# Mutations in a minibinder against a DUF86 domain-containing protein

The target was a DUF86 domain-containing protein from Brevundimonas sp.

Target sequence: MRYPPSERARDALLAMRENIGRAQGLVRTATALTLAEDWARLYAVVRCLEIISEASRRLSYEMLARHPDIDWRRLKDAGNVYRHVYDALDASLILNTVIEALPPLSRAVDAEISPPETS

Starting binder sequence: SKNYTPEEREENKELVREYLEIIKEYKEALRKVMEEKEKGDEEAYEEAKKKLFEIDKRMAKLREKVYSEIEVEEVNEIMVEILAE

All structures and outcomes here were predicted rather than measured, and real binding may differ.

## Trial 1: p.Phe53His

With p.Phe53His, predicted binding was about the same. In the binder's second helix, Phe53 had rested against target Leu33 and Ala88, whereas histidine found no steady partner. Elsewhere, binder Met34 gained contact with target Leu93 and binder Val33 lost target Leu89. The changes may have balanced out, and the starting design remained the current lead.

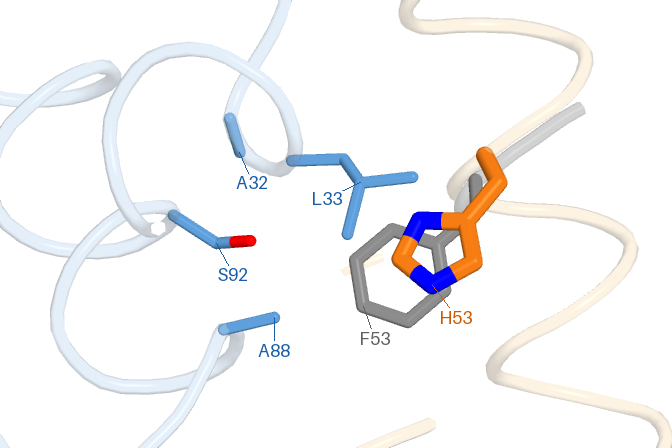
The p.Phe53His site, with the old side chain gray, the new one orange and target Ala32, Leu33, Ala88 and Ser92 blue. These views use one predicted model apiece and draw its polar contacts as dashes; the text goes by what most predictions agree on, which may be fewer bonds.

## Trial 2: p.Lys27Met/p.Phe53Tyr/p.Arg63Glu

The calculation strongly disfavored p.Lys27Met/p.Phe53Tyr/p.Arg63Glu and could not place the binder reliably. Binder Lys27 had formed a salt bridge with target Glu100, and binder Arg63 had hydrogen-bonded to the target backbone at Val27 and Ala30. Methionine lacks the charge and glutamate the hydrogen-bond donors, although neither effect could be separated from the added hydroxyl at position 53.

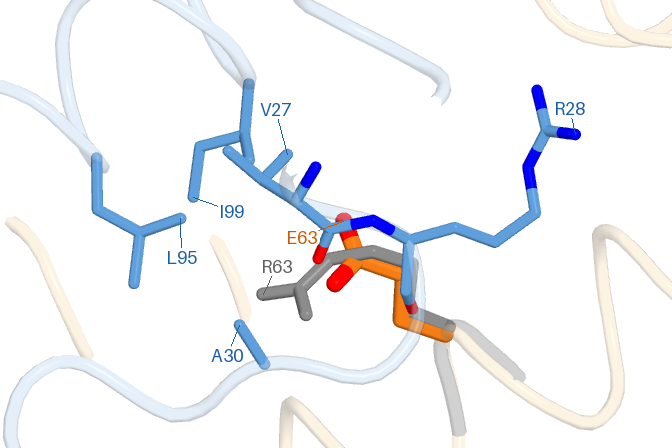
The p.Arg63Glu mutation laid onto the earlier pose, near target Val27, Arg28 and Ala30.

## Trial 3: p.Phe53Leu/p.Asn76Leu

Predicted binding was much weaker with p.Phe53Leu/p.Asn76Leu, and no dependable complex emerged. Asn76, in the binder's third helix, had touched target Pro103 and hydrogen-bonded to Ser106. The leucines removed both that polar side chain and the ring at position 53, so either could have been responsible.

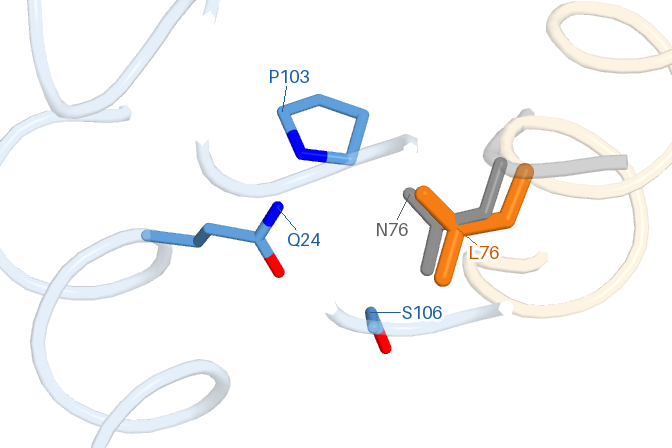
The p.Asn76Leu mutation laid onto the earlier pose, near target Pro103 and Ser106.

## Trial 4: p.Tyr26Glu/p.Leu30Ile

The pair p.Tyr26Glu/p.Leu30Ile came out far behind in the prediction, its placement uncertain. In the binder's first helix, Tyr26 and Leu30 had both lain against target Ser92 and Asn96, with the tyrosine also hydrogen-bonding to Ser92. A shorter, charged glutamate and a beta-branched isoleucine probably fitted this patch poorly as a pair.

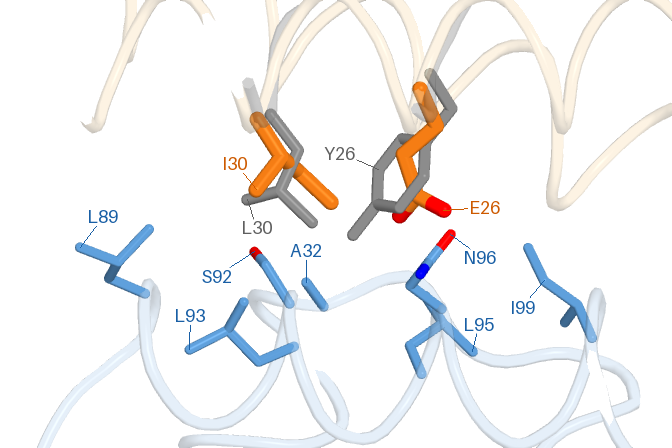
The p.Tyr26Glu/p.Leu30Ile mutations on the earlier pose, beside target Ser92, Leu93 and Asn96.

## Trial 5: p.Met59Lys/p.Glu64Gly

The variant p.Met59Lys/p.Glu64Gly was heavily disfavored by the calculation and had no reliable binding mode. From the second helix, binder Met59 had contacted target Ile99, and binder Glu64 target Thr29. A charge beside the nonpolar isoleucine may have been costly, and glycine may have loosened the helix.

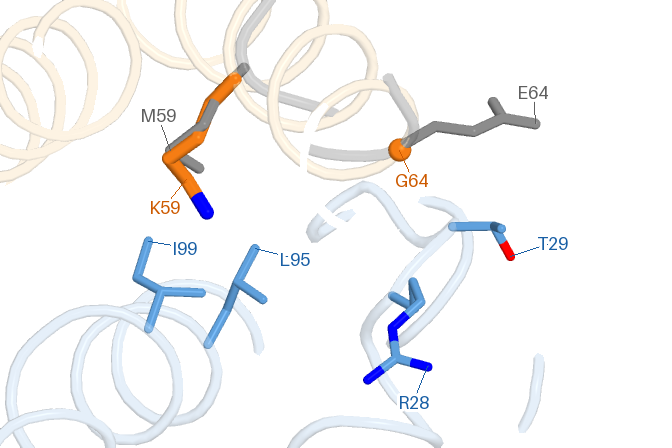
The p.Met59Lys/p.Glu64Gly mutations on the earlier pose, with target Thr29 and Ile99.

## Trial 6: p.Tyr26Leu/p.Tyr67Asp/p.Val72Thr

With p.Tyr26Leu/p.Tyr67Asp/p.Val72Thr, predicted binding was weaker, and the binder sat differently. Its Tyr26 had met target Ser92 and Asn96, its Tyr67 target Arg28, and its Val72 had grazed target Gln24 and Arg28. Now the leucine met target Trp39 and Val85, the aspartate formed a salt bridge with target Arg47, and the threonine touched target Ile51. Losing the tyrosines may have unsettled the original arrangement.

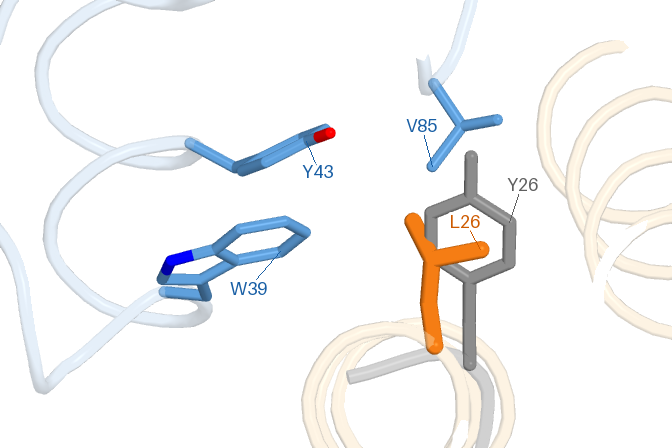
The p.Tyr26Leu site, with the old binder laid onto the new pose near target Trp39, Tyr43 and Val85.

## Trial 7: p.Lys37Pro

The single mutation p.Lys37Pro fell far behind in the prediction. Binder Lys37 had leaned on target Leu89, but the variant could not be positioned with confidence. Proline lacks the backbone amide hydrogen that a helix uses, so it plausibly distorted the first helix.

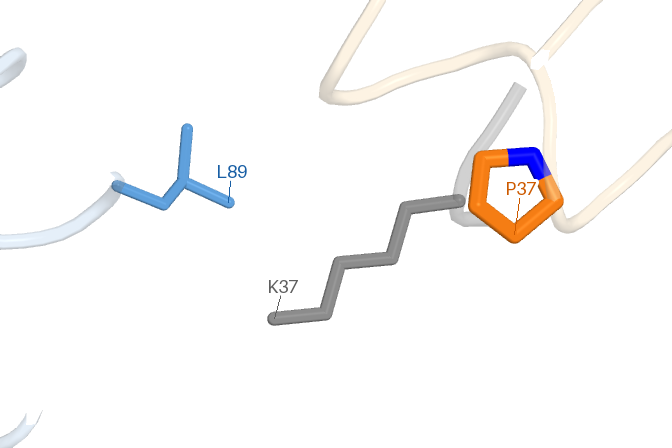
The p.Lys37Pro mutation on the earlier pose, beside target Leu89.

## Trial 8: p.Phe53Leu

On its own, p.Phe53Leu made predicted binding much weaker. The arrangement that had held binder Phe53 against target Leu33 and Ala88 became uncertain, so this mutation could have sufficed for the loss in trial 3. Because histidine was tolerated, a flat ring may have mattered more than hydrophobicity, though the contacts did not explain the difference.

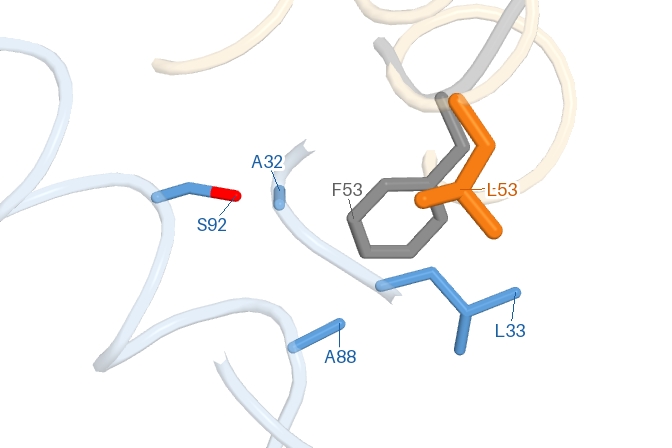
The p.Phe53Leu site, with target Ala32, Leu33, Ala88 and Ser92.

## Trial 9: p.Tyr26His/p.Leu30Arg/p.Arg63Glu

The calculation sharply disfavored p.Tyr26His/p.Leu30Arg/p.Arg63Glu and settled on no trustworthy complex. Arginine brought bulk and charge where binder Leu30 had fitted against target Ser92, Leu93 and Asn96. Histidine shortened the reach toward Ser92, and glutamate again removed the donors to the target backbone. Any of these could have contributed.

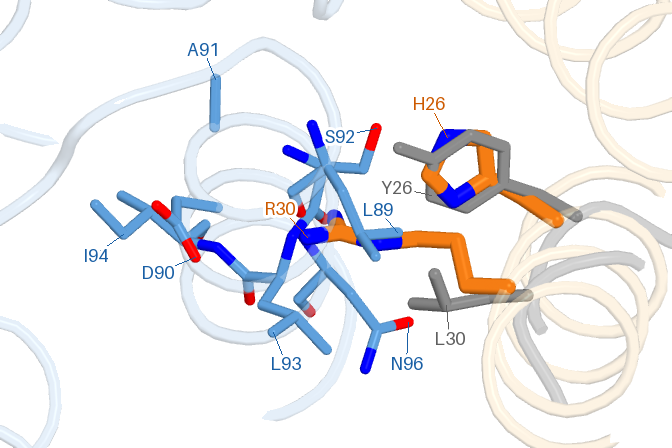
The p.Tyr26His/p.Leu30Arg mutations on the earlier pose, near target Ser92, Leu93 and Asn96.

## Trial 10: p.Arg63Val/p.Val72Tyr

Predicted binding was far weaker for p.Arg63Val/p.Val72Tyr, whose position was left unresolved. Valine could not reproduce the hydrogen bonds from binder Arg63 to target Val27 and Ala30. The large tyrosine may also have crowded a site where binder Val72 had only brushed the target.

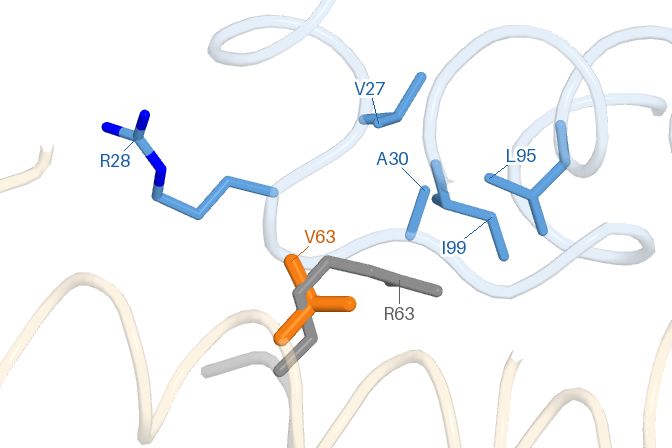
The p.Arg63Val mutation on the earlier pose, with target Val27, Arg28 and Ala30.

## Trial 11: p.Asn3Gly/p.Glu77Arg

The pair p.Asn3Gly/p.Glu77Arg came out ahead in the prediction and became the current lead. Binder position 3, in a loop, had no lasting target contact before or after. In the third helix, Arg77 lay against target Arg107 as glutamate had, and binder Asn76 gained contact with that residue too. The extra packing may have helped despite the like charges, but neither mutation was tested alone.

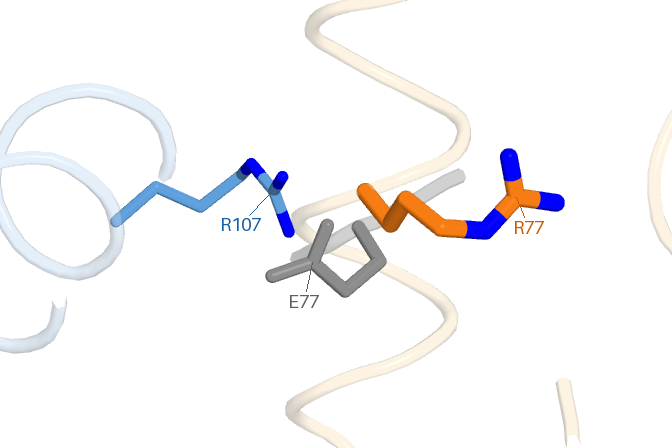
The p.Glu77Arg site, beside target Arg107.

## Trial 12: p.Tyr45Phe/p.Ala60Ile/p.Tyr67Leu

Against the current lead, p.Tyr45Phe/p.Ala60Ile/p.Tyr67Leu was strongly disfavored by the calculation, with no secure placement. Binder Tyr45 had only skimmed target Leu89, and binder Ala60 target Arg28, Ala30 and Thr31, while binder Tyr67 had rested on Arg28. Losing that ring, or adding a beta-branched residue to the second helix, might explain the result.

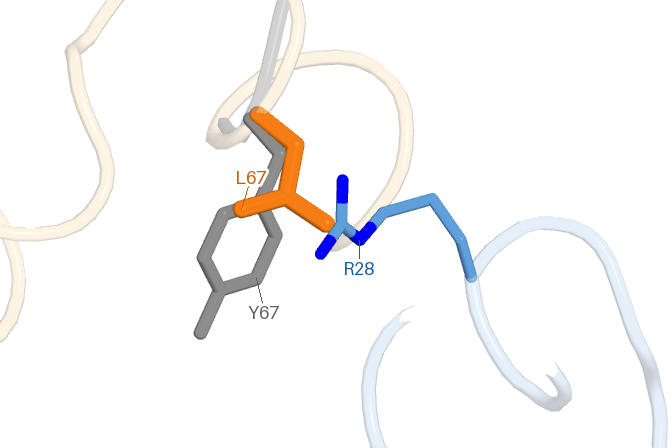
The p.Tyr67Leu mutation on the earlier pose, beside target Arg28.

## Trial 13: p.Lys37His/p.Met59Asp/p.Ala60Ser

Introducing p.Lys37His/p.Met59Asp/p.Ala60Ser left predicted binding much weaker and the complex ill defined. Binder Lys37 and Ala60 had made only marginal contacts in the current lead, whereas Met59 had sat against target Ile99. As in trial 5, a charge at this nonpolar contact was a plausible but unisolated cause.

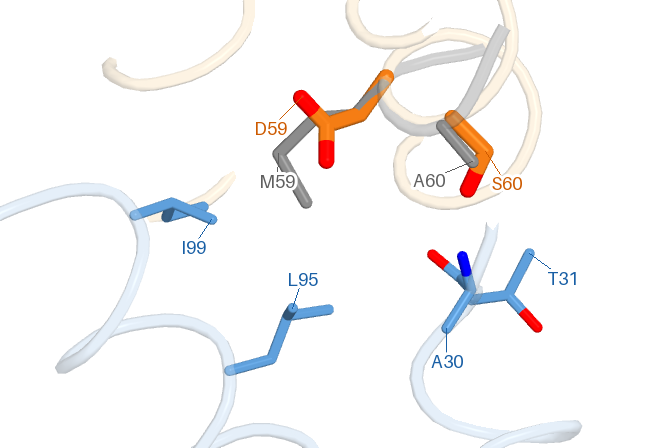
The p.Met59Asp/p.Ala60Ser mutations on the earlier pose, near target Ala30, Thr31 and Ile99.

## Trial 14: p.Asp56Ala/p.Arg63Asn

The prediction put p.Asp56Ala/p.Arg63Asn far behind, without a convincing pose. Binder Asp56 had hydrogen-bonded to the target backbone at Ala32, and binder Arg63 at Val27 and Ala30. Alanine has no polar side chain and asparagine is much shorter than arginine, so the hold on this target loop was probably lost.

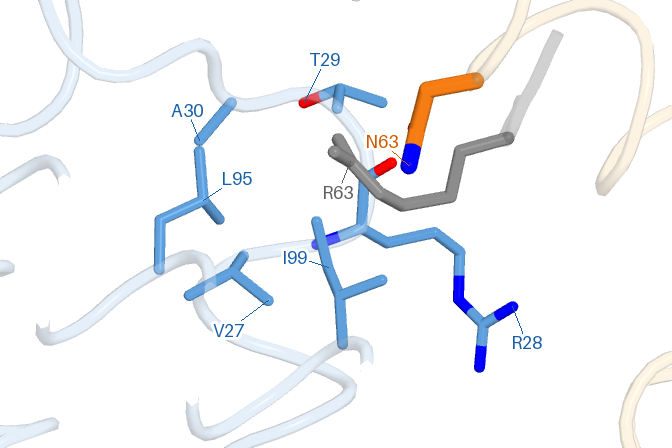
The p.Arg63Asn site, with target Val27, Arg28, Thr29 and Ala30.

## Trial 15: p.Ala60Leu

Predicted binding was stronger with p.Ala60Leu, which was carried into the current lead. Where alanine had scarcely reached the target, leucine settled against its loop residues Thr29, Ala30 and Thr31. Filling this space apparently outweighed lost packing between binder Asp56 and target Ala32, and between binder Glu64 and target Thr29. Binder Met34 also shifted from target Leu89 to Leu93. The contrast with isoleucine in trial 12 could reflect its branching or its accompanying mutations.

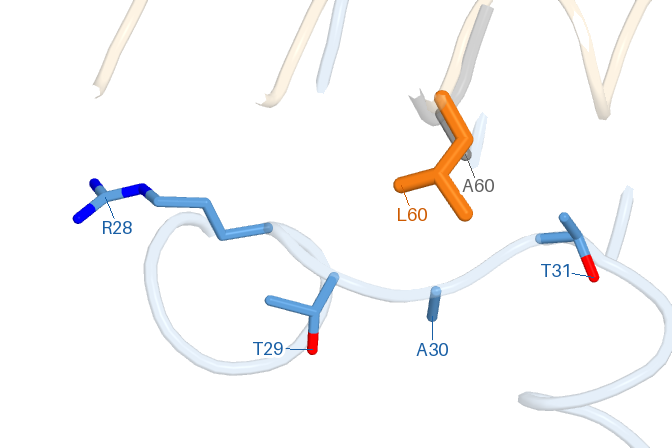
The p.Ala60Leu site, with target Arg28, Thr29, Ala30 and Thr31.

## Trial 16: p.Leu30Tyr/p.Asp56Lys/p.Val80Ile

The combination p.Leu30Tyr/p.Asp56Lys/p.Val80Ile was heavily disfavored by the calculation and could not be docked reliably. Tyrosine may have been too large against target Ser92, Leu93 and Asn96, and lysine's side chain could not accept a hydrogen bond from target Ala32. Isoleucine also added bulk where binder Val80 had met target Pro104 and Arg107.

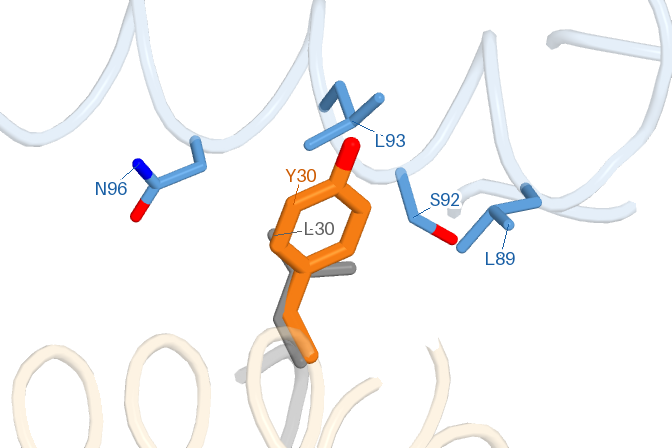
The p.Leu30Tyr mutation on the earlier pose, near target Ser92, Leu93 and Asn96.

## Trial 17: p.Gly3Asn/p.Val33Ala/p.Lys57Glu

The calculation favored p.Gly3Asn/p.Val33Ala/p.Lys57Glu, making it the current lead. The restored binder Asn3 had no steady target partner, and position 57 only grazed target Thr31 with either charge. Binder Ala33 kept little of valine's contact with target Leu89, but binder Tyr45 now rested there, and binder Lys37 gained a salt bridge with target Asp87. The smaller side chain may have let its neighbors approach, although no mutation could be credited alone.

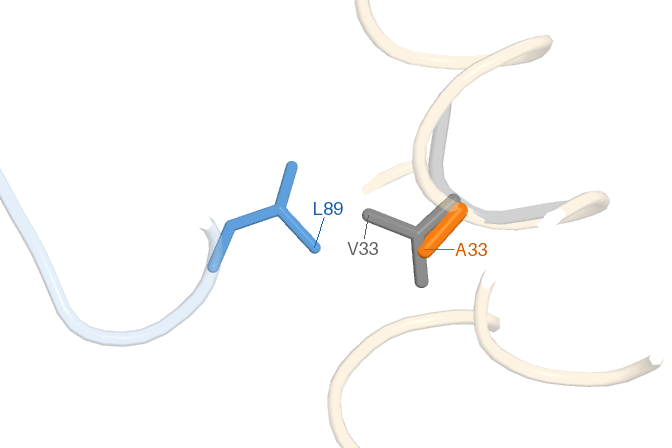
The p.Val33Ala site, beside target Leu89.

## Trial 18: p.Asp56Tyr

With p.Asp56Tyr, predicted binding became far weaker and the binder's placement doubtful. Binder Asp56 had touched target Thr31 and hydrogen-bonded to the backbone of Ala32. A bulky ring probably could not match that close polar fit, consistent with the losses in variants carrying alanine or lysine here.

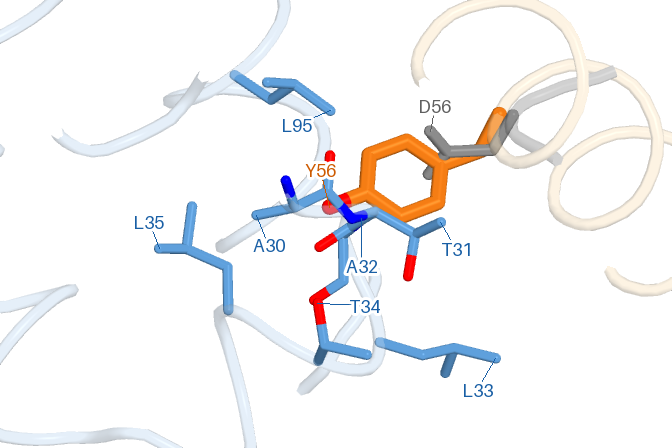
The p.Asp56Tyr mutation on the earlier pose, near target Thr31, Ala32 and Leu33.

## Trial 19: p.Leu60Ala/p.Arg77Glu

The double reversion p.Leu60Ala/p.Arg77Glu came out behind in the prediction and was not kept. Binder Ala60 again made only light contact with the target loop, and binder Asn76 lost target Arg107. Binder Glu77 gained a salt bridge with Arg107, and binder Asp56 regained packing with target Ala32, but these evidently did not compensate. Trial 15 suggested that losing leucine explained at least part of the decline.

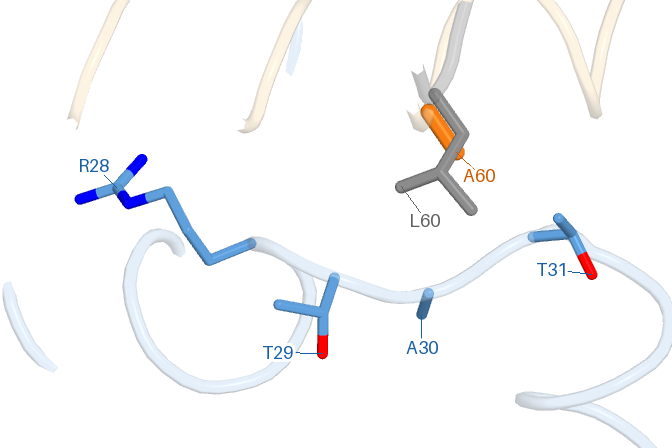
The p.Leu60Ala site, with target Arg28, Thr29, Ala30 and Thr31.

## The final design: p.Val33Ala/p.Lys57Glu/p.Ala60Leu/p.Glu77Arg

The design from trial 17 was the best overall. It came out far ahead of the start in the prediction, with a confidently modelled interface.

Final binder sequence: SKNYTPEEREENKELVREYLEIIKEYKEALRKAMEEKEKGDEEAYEEAKKKLFEIDERMLKLREKVYSEIEVEEVNRIMVEILAE

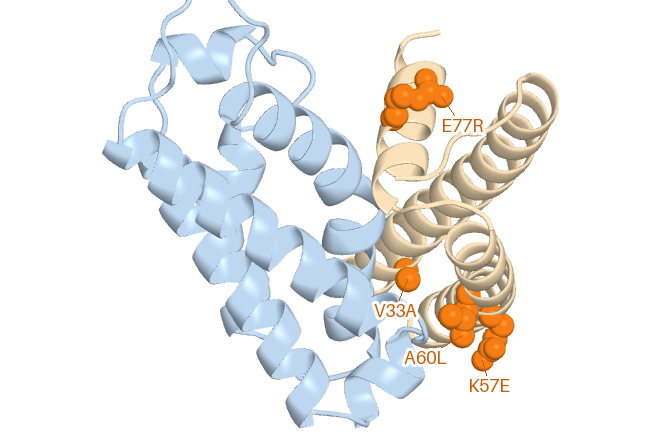
The final complex, with the target pale blue, the binder pale orange and side chains that differ from the start as orange spheres.

## What the predictions favored

Along target Val27 to Leu33, the predictions favored a second binder helix combining backbone recognition with close packing. Asp56 and Arg63 supplied the hydrogen bonds, Leu60 covered the loop, and Tyr67 lay on target Arg28. Binder position 53 accepted phenylalanine or histidine, and nonpolar Met59 suited target Ile99.

Around target Asp87 to Glu100, the favored binder offered a hydrogen-bonding ring in Tyr26, aliphatic Ile23, Leu30 and Met34, a small Ala33 and aromatic Tyr45. Its Lys27 and Lys37 paired with target Glu100 and Asp87. From the third helix, binder Asn76, Arg77, Met79 and Val80 covered target Pro103, Pro104 and Arg107, where charge pairing appeared unnecessary.

The clearest binder substitutions to avoid were proline at 37, leucine at 53 and tyrosine at 56, each strongly disfavored alone. The predictions also disfavored replacing Tyr26, Leu30, Arg63 or Tyr67, or placing a charge at 59, although that evidence came only from combined mutations.